The target was a CENP-V/GFA domain-containing protein from Gammaproteobacteria.

Target sequence: MLNVGQCLCGRIRYAAGEFSARMAHCHCSMCRKFHGAAFATFGSARQDEFRWLAGGEEVKSYRAENGTRRLFCPHCGSSLAFISPAHEGTRIEVALGTLDTDIAQRPDAHIFVGAKANWVTLCDGLPRYSGERGSEPVD

Starting nanobody, numbered sequentially along the chain: EVQLVESGGGQVETGGSLRLSCQASGSTDDIEVMAWFRQRPGKEREFVATIPWVPNKTTYGSSVKGRFTISRDNAKSTVYLQMNSLKPEDTAVYYCYALDYRDESWGQGTQVTVSS

Structure prediction before any mutation:
Amino acid sequence: MLNVGQCLCGRIRYAAGEFSARMAHCHCSMCRKFHGAAFATFGSARQDEFRWLAGGEEVKSYRAENGTRRLFCPHCGSSLAFISPAHEGTRIEVALGTLDTDIAQRPDAHIFVGAKANWVTLCDGLPRYSGERGSEPVD
Amino acid sequence: EVQLVESGGGQVETGGSLRLSCQASGSTDDIEVMAWFRQRPGKEREFVATIPWVPNKTTYGSSVKGRFTISRDNAKSTVYLQMNSLKPEDTAVYYCYALDYRDESWGQGTQVTVSS
Repeated sequence: MLNVGQCLCGRIRYAAGEFSARMAHCHCSMCRKFHGAAFATFGSARQDEFRWLAGGEEVKSYRAENGTRRLFCPHCGSSLAFISPAHEGTRIEVALGTLDTDIAQRPDAHIFVGAKANWVTLCDGLPRYSGERGSEPVD
Repeated sequence: EVQLVESGGGQVETGGSLRLSCQASGSTDDIEVMAWFRQRPGKEREFVATIPWVPNKTTYGSSVKGRFTISRDNAKSTVYLQMNSLKPEDTAVYYCYALDYRDESWGQGTQVTVSS
């Protein structure tokens, strides 16, 4: 079953294969700034099961200082995905807020909680990590 | 679950070489990627090198390209980082990283110190 999504203006559309079970809410400052949001939630898909259905040639990339490539629509500004340099050629992290399809997977963690906005309260009972998954837990 | 143990760190003079090893154990059959990261004093953890299992194409961070080489021995579930032409700015804790379909795993890190 393919997952499909698009940017706000609809010019860029994608299809992605099954997301990995490791799905998290990321509170790092880059995610907050790139998405203009309290946190961003990503699903990890295999790059060989991801394709642009429309507008792929128009997708722009911002390369952060740490080498992460953040993909977005230049017409409407929607943040679509990122690719970690460790995952080049392997995985793409799809911004779940851009999905059009419902999914069965659920986020199972909050990561980079050390950068969480002070105006956000977490009440879902999920594990909280100071950095990446498996880092020092935060109660 | 994948457990990662780094070794091979230590002190070396500028221009010297070191080889780091990372041995994976546990549920290693599903590993998709292994990589090295480092954390320099006062800095965030940064990407150094990656080696995916398939298509087996290595990629390097810009600051180490041409000086560092990542390689692997699948029979031993081990990944290596050959570090040549070392500079004081390469001083860091080096972390092994593994990605399988479900999880990311990190080693505890090994210290590399490059003296001037």

All structures, and every judgment of whether a change helped binding, were computed rather than measured.

The first variant combined Y101R and E104R in CDR3. Y101 had grazed target S20 and R91, while E104 lay against target R22 and near the similarly charged E132. Predicted binding improved, and this became the working design. R104 formed a salt bridge with target E93, and binder D103 gained one with R22, although R101 sat near the target's positive R46. Trading a repulsion for ion pairs probably helped, but neither change was tested alone.

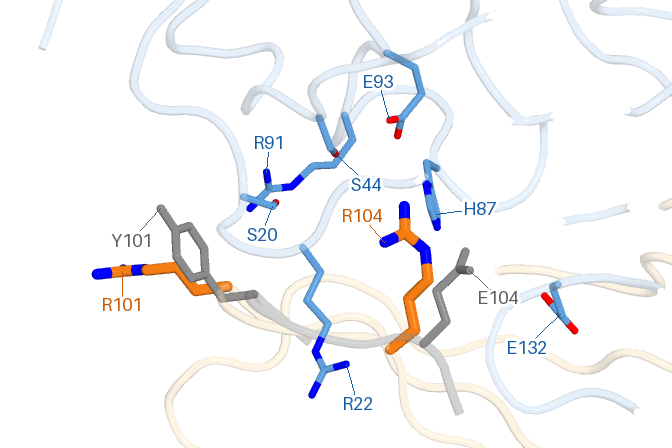
Y101R and E104R beside target S20, R22, R91, E93 and E132, with old side chains gray, new ones orange and target residues blue. The close-ups each come from a single predicted structure, whose polar contacts are dashed; the text goes by what most predictions agree on, which may be fewer bonds.

V33F and R104N replaced a CDR1 valine resting on target T90 and the arginine paired with target E93. Affinity was estimated to be far below that of the working design, which was kept. No reliable pose emerged, so crowding by the phenylalanine and loss of the salt bridge were only possible explanations.

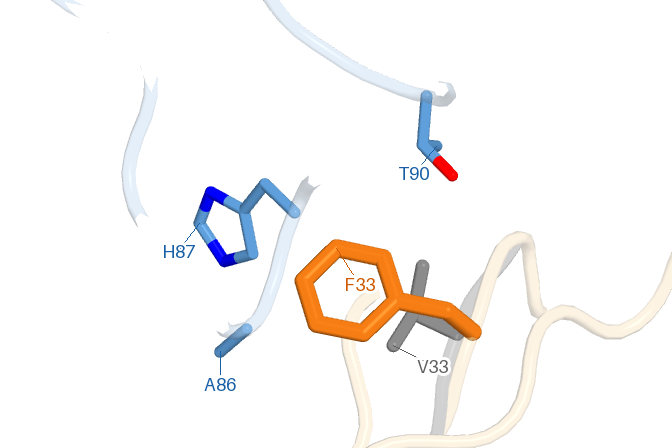
V33F, laid onto the earlier design's pose, with target A86, H87 and T90.

D29S changed a CDR1 residue with no stable target contact, and R102D a CDR3 residue that only brushed target R22. Modelling suggested better binding, and both were carried forward. S29 still made no steady contact, but D102 hydrogen-bonded to the backbone of target A21, and binder R101 no longer sat close to R46. Position 102 seemed the likelier contributor, since it also removed a positive charge from beside R22.

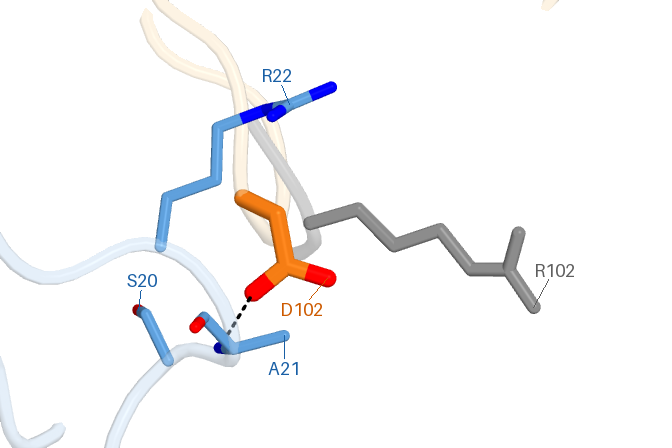
R102D with target S20, A21 and R22.

V54K altered a CDR2 valine that had no consistent contact with the target. Predicted binding went up, and the lysine joined the working design. Its own contacts did not explain this, as it lay near the positive target R46. The benefit may have been indirect: hydrogen bonds appeared from binder N56 to the target G89 backbone and from binder D102 to target S20.

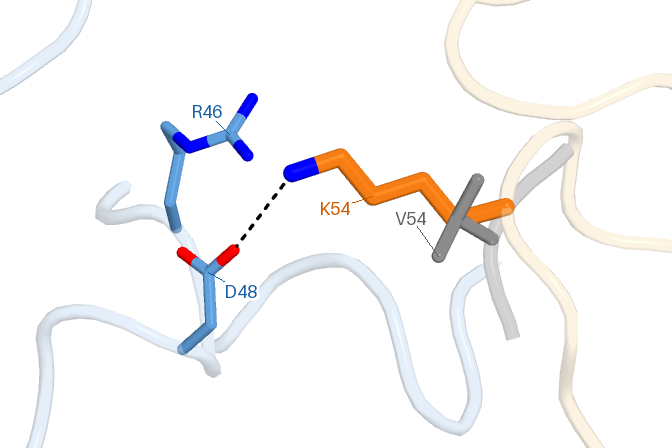
V54K with target R46 and D48.

E32W and V33T were made together in CDR1, where E32 formed salt bridges with target R46 and R91, and V33 lightly touched target A86, H87 and T90. The pair seemed to hurt predicted binding badly and was dropped. The model found no dependable pose. Tryptophan was the stronger suspect, because it put a bulky, neutral ring where a carboxylate had balanced two arginines.

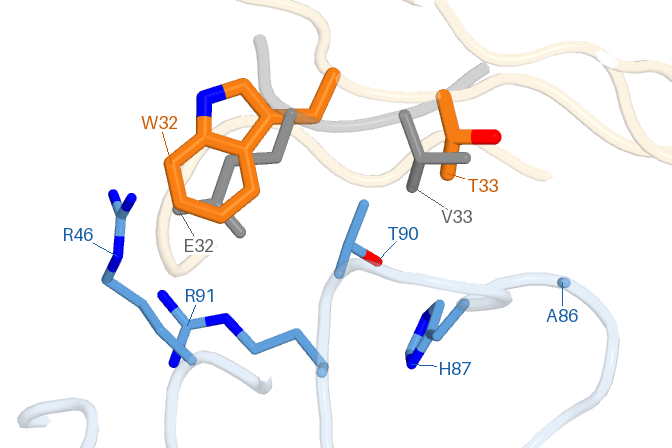
E32W and V33T with target R46, A86, H87, T90 and R91.

R101L and D102L placed two leucines in CDR3. The backbone of R101 had hydrogen-bonded to target R91, and D102 to target S20 and the A21 backbone. Binding was predicted to worsen, so the working design stood. The leucines merely grazed target S20 and R22, and binder L99 lost its packing on R91. This polar stretch of the target apparently offered little to replace the lost hydrogen bonds.

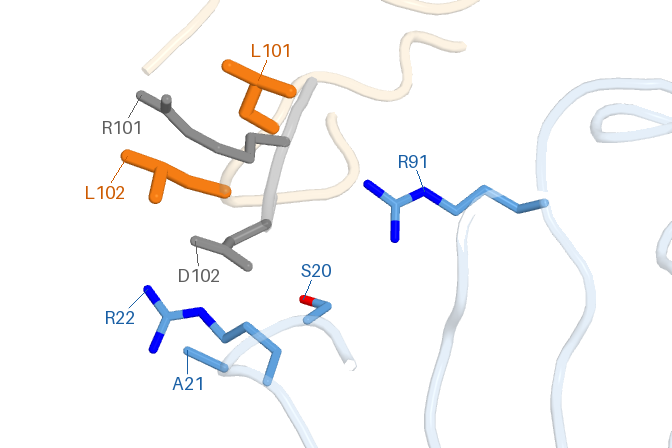
R101L and D102L with target S20, A21, R22 and R91.

The next variant carried T50D and R104G. In CDR2, T50 had packed on target A86 and hydrogen-bonded to its backbone, while R104 paired with target E93. Estimated affinity fell far below the working design's, and neither change was kept. With no trustworthy pose, the cause was uncertain. Aspartate may have been costly to bury against A86, and glycine may have loosened CDR3.

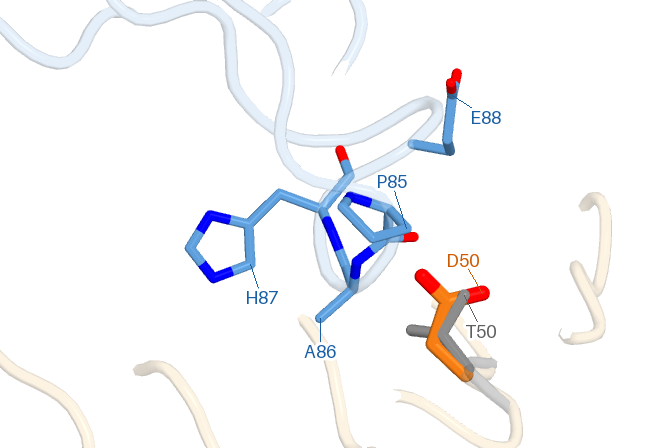
T50D, laid onto the earlier design's pose, with target P85, A86, H87 and E88.

P52S replaced a CDR2 proline at the edge of target E88 and T90, and R104M replaced the partner of target E93. The computation pointed to much poorer binding, and the variant was set aside. S52 only skimmed T90, and M104 found no steady contact. Binder P55 settled on target G89, but the hydrogen bonds from binder N56 to G89 and binder W106 to target E132 disappeared. Removing the rigid proline may have reshaped CDR2, compounding the lost ion pair.

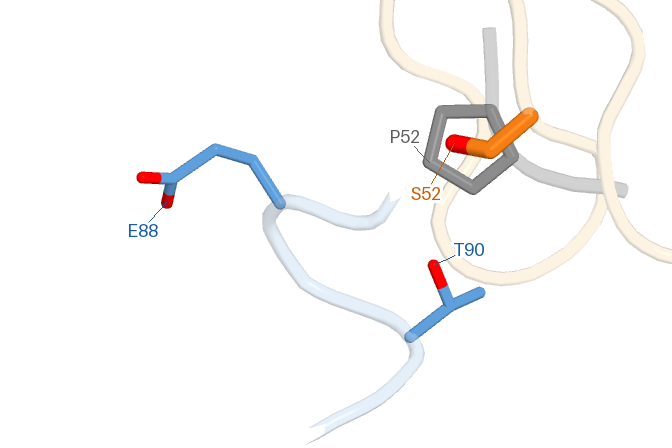
P52S with target E88 and T90.

Y97L and R101W changed two CDR3 residues: Y97 both packed on and hydrogen-bonded to target H87, and the R101 backbone bonded to target R91. Predicted binding went down sharply, leaving the working design unchanged. No pose could be assigned with confidence. Leucine lacked the ring and hydroxyl that had met H87, though the bulk of W101 could also have been responsible.

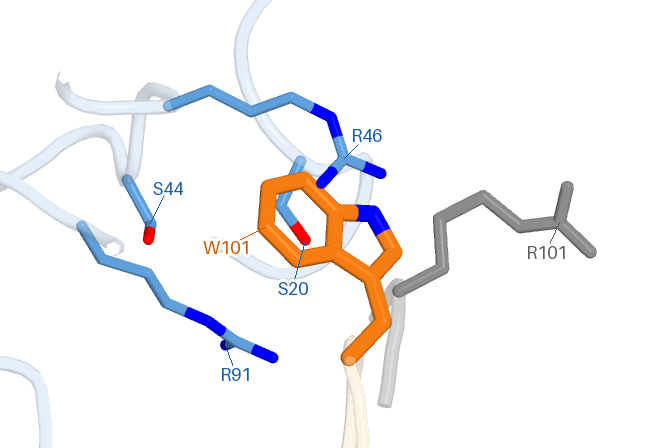
R101W with target S20, S44, R46 and R91.

P52A and R104Y revisited the proline beside target E88 and T90 and the arginine bridging to target E93. In the model they seemed to do considerable harm, and they were discarded. A52 kept the proline's light contacts, while Y104 only brushed target E132 and R133. Binder P55 again moved onto target G89, and binder N56 and D102 lost their bonds to G89 and S20. The recurring shift suggested that proline helped shape CDR2, although position 104 had changed both times.

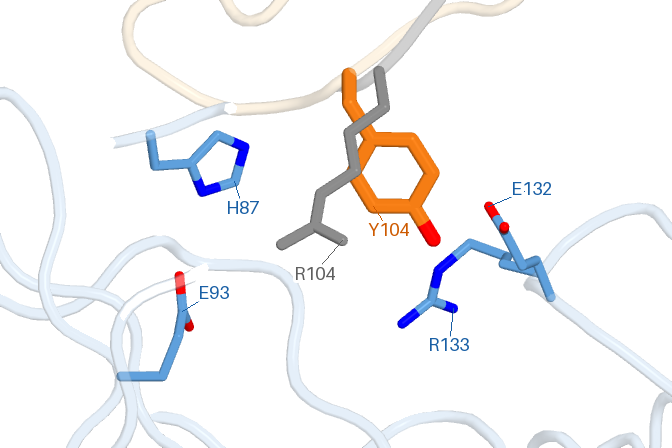
R104Y with target H87, E93, E132 and R133.

Y97E and D103N replaced the tyrosine on target H87 and the aspartate paired with target R22. Computed binding worsened greatly, and neither was retained. E97 still packed on and bonded to H87, while N103 held R22 by a hydrogen bond alone. Binder R104 switched from target E93 to E132, binder R101 reached target E18 and S20, and the N56–G89 and D102–S20 bonds between binder and target were lost. The new contacts apparently could not make up for the missing ring and disrupted ion pairs.

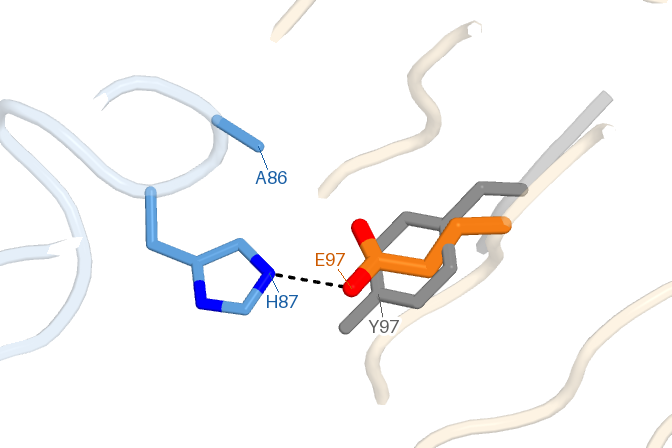
Y97E with target A86 and H87.

T50V and K54A, both in CDR2, removed the hydroxyl bonded to the target A86 backbone and the lysine near target R46. This variant's estimated affinity was much lower, and the working design remained. V50 still packed on A86 but could not hydrogen-bond, A54 made no stable contact, and binder D102 lost target S20. Since valine is nearly threonine's shape, the hydroxyl probably mattered, but so might the loss of the previously helpful lysine.

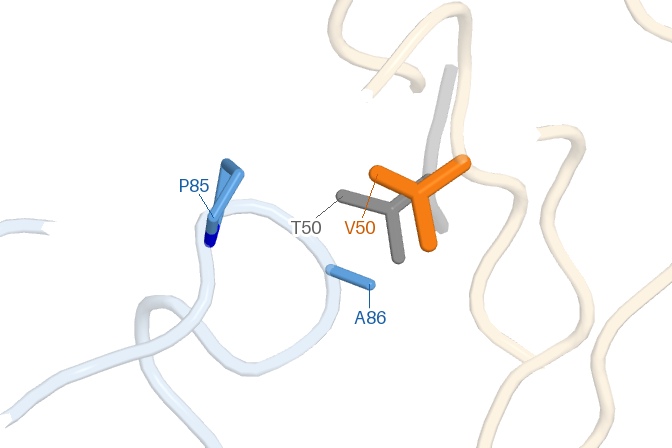
T50V with target P85 and A86.

T50Q and D102W enlarged the residue bonded to target A86 and the one bonded to target S20 and A21. Modelling suggested far weaker binding, and both were left behind. Q50 packed on A86 without the hydrogen bond, and W102 had no lasting contact. Binder N56 and W106 also lost hold of target G89 and E132. Both sites seemed better served by short polar side chains.

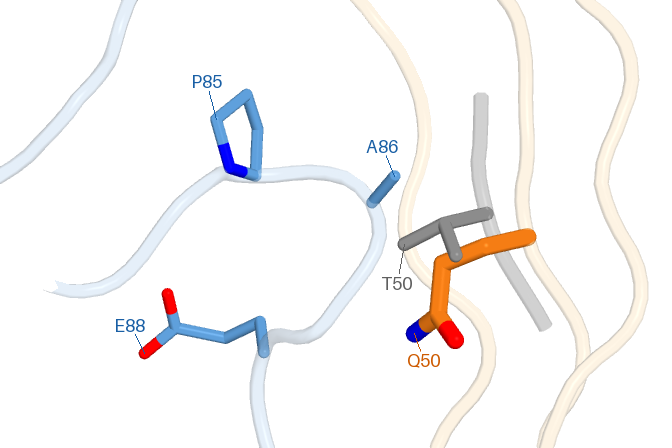
T50Q with target P85, A86 and E88.

T50S and R104Q again changed the threonine on target A86 and the arginine paired with target E93. Predicted binding stayed about level, and the working design was not replaced. S50 packed on A86 and hydrogen-bonded to the neighbouring P85 backbone, while Q104 just touched target H87. Binder N56, L99 and W106 each lost a contact. A small hydroxyl side chain appeared sufficient at 50, and the E93 salt bridge was evidently not indispensable, which cautioned against blaming earlier losses on it alone.

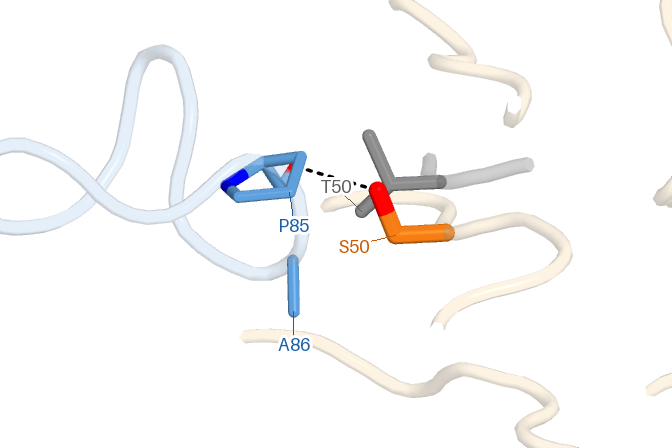
T50S with target P85 and A86.

V33T was paired with L99S in CDR3. V33 had lightly touched target A86, H87 and T90, and L99 had packed on target H87 and R91. The changes seemed to help predicted binding and entered the working design. T33 kept the same light contacts, and S99 hydrogen-bonded to H87. Binder R101 left R91, forming a salt bridge with target E18 and hydrogen bonds with F19 and S20, while binder N56 lost G89. The smaller serine may have let CDR3 resettle. Threonine's acceptability here also pointed to E32W as the cause of the earlier loss.

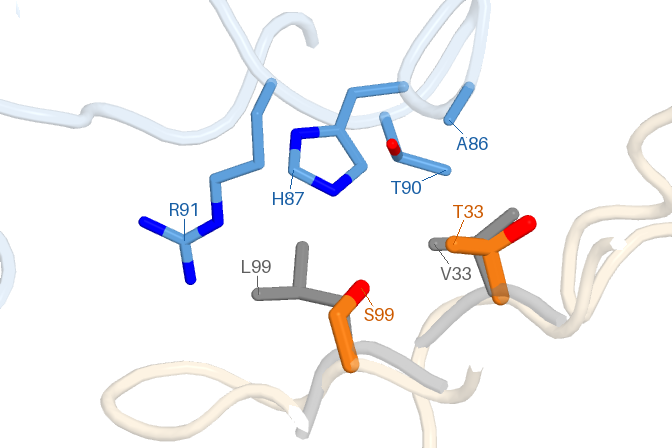
L99S and V33T with target A86, H87, T90 and R91.

R104E alone restored the starting glutamate in place of an arginine that packed on target H87 and paired with E93. Binding was predicted to worsen, and the arginine stayed. E104 only grazed target R22 and H87, and binder W106 lost its hydrogen bond to target E132. An acid probably suited this position poorly because E93 and E132 were both nearby.

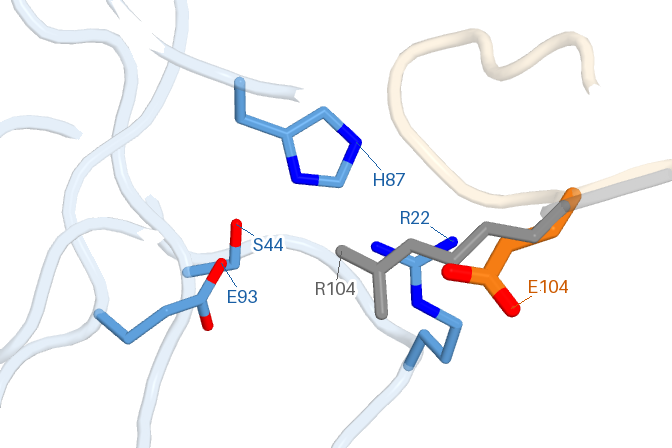
R104E with target R22, S44, H87 and E93.

The best design overall carried D29S, V33T, V54K, L99S, Y101R, R102D and E104R. It had a confidently modelled interface and was predicted to bind far better than the starting nanobody.

Final sequence: EVQLVESGGGQVETGGSLRLSCQASGSTSDIETMAWFRQRPGKEREFVATIPWKPNKTTYGSSVKGRFTISRDNAKSTVYLQMNSLKPEDTAVYYCYASDRDDRSWGQGTQVTVSS

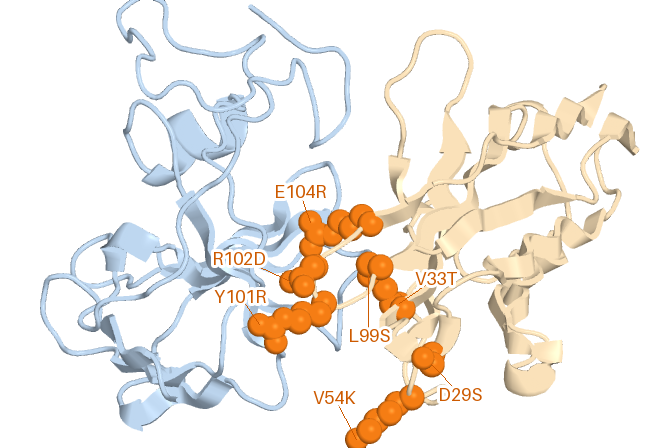
The whole final complex, with the target pale blue, the binder pale orange and side chains that differ from the start as orange spheres.

The predictions favored a binder that gripped the target's P85–H87 loop and matched the charges around it. Framework F37 and F47, which were never varied, packed on that loop. A small hydroxyl side chain at binder position 50 bonded to its backbone, and binder Y97 and S99 engaged target H87.

Around this core, the favored pattern was an acid at binder 32 for target R46 and R91, arginine at 101 for target E18, and aspartates at 102 and 103 for target S20, A21 and R22. Arginine at 104 met target E93, although glutamine was tolerated alongside S50, and binder W106 held target E132. Proline at 52 and lysine at 54 were preferred, perhaps for their effect on loop shape.

The predictions argued against an acid at 104. With less certainty, because the changes came in pairs, they also disfavored bulky aromatics at 32 or 33, hydrophobic replacements at 101 or 102, loss of Y97 or of the charge at 103, and side chains without a hydroxyl at 50.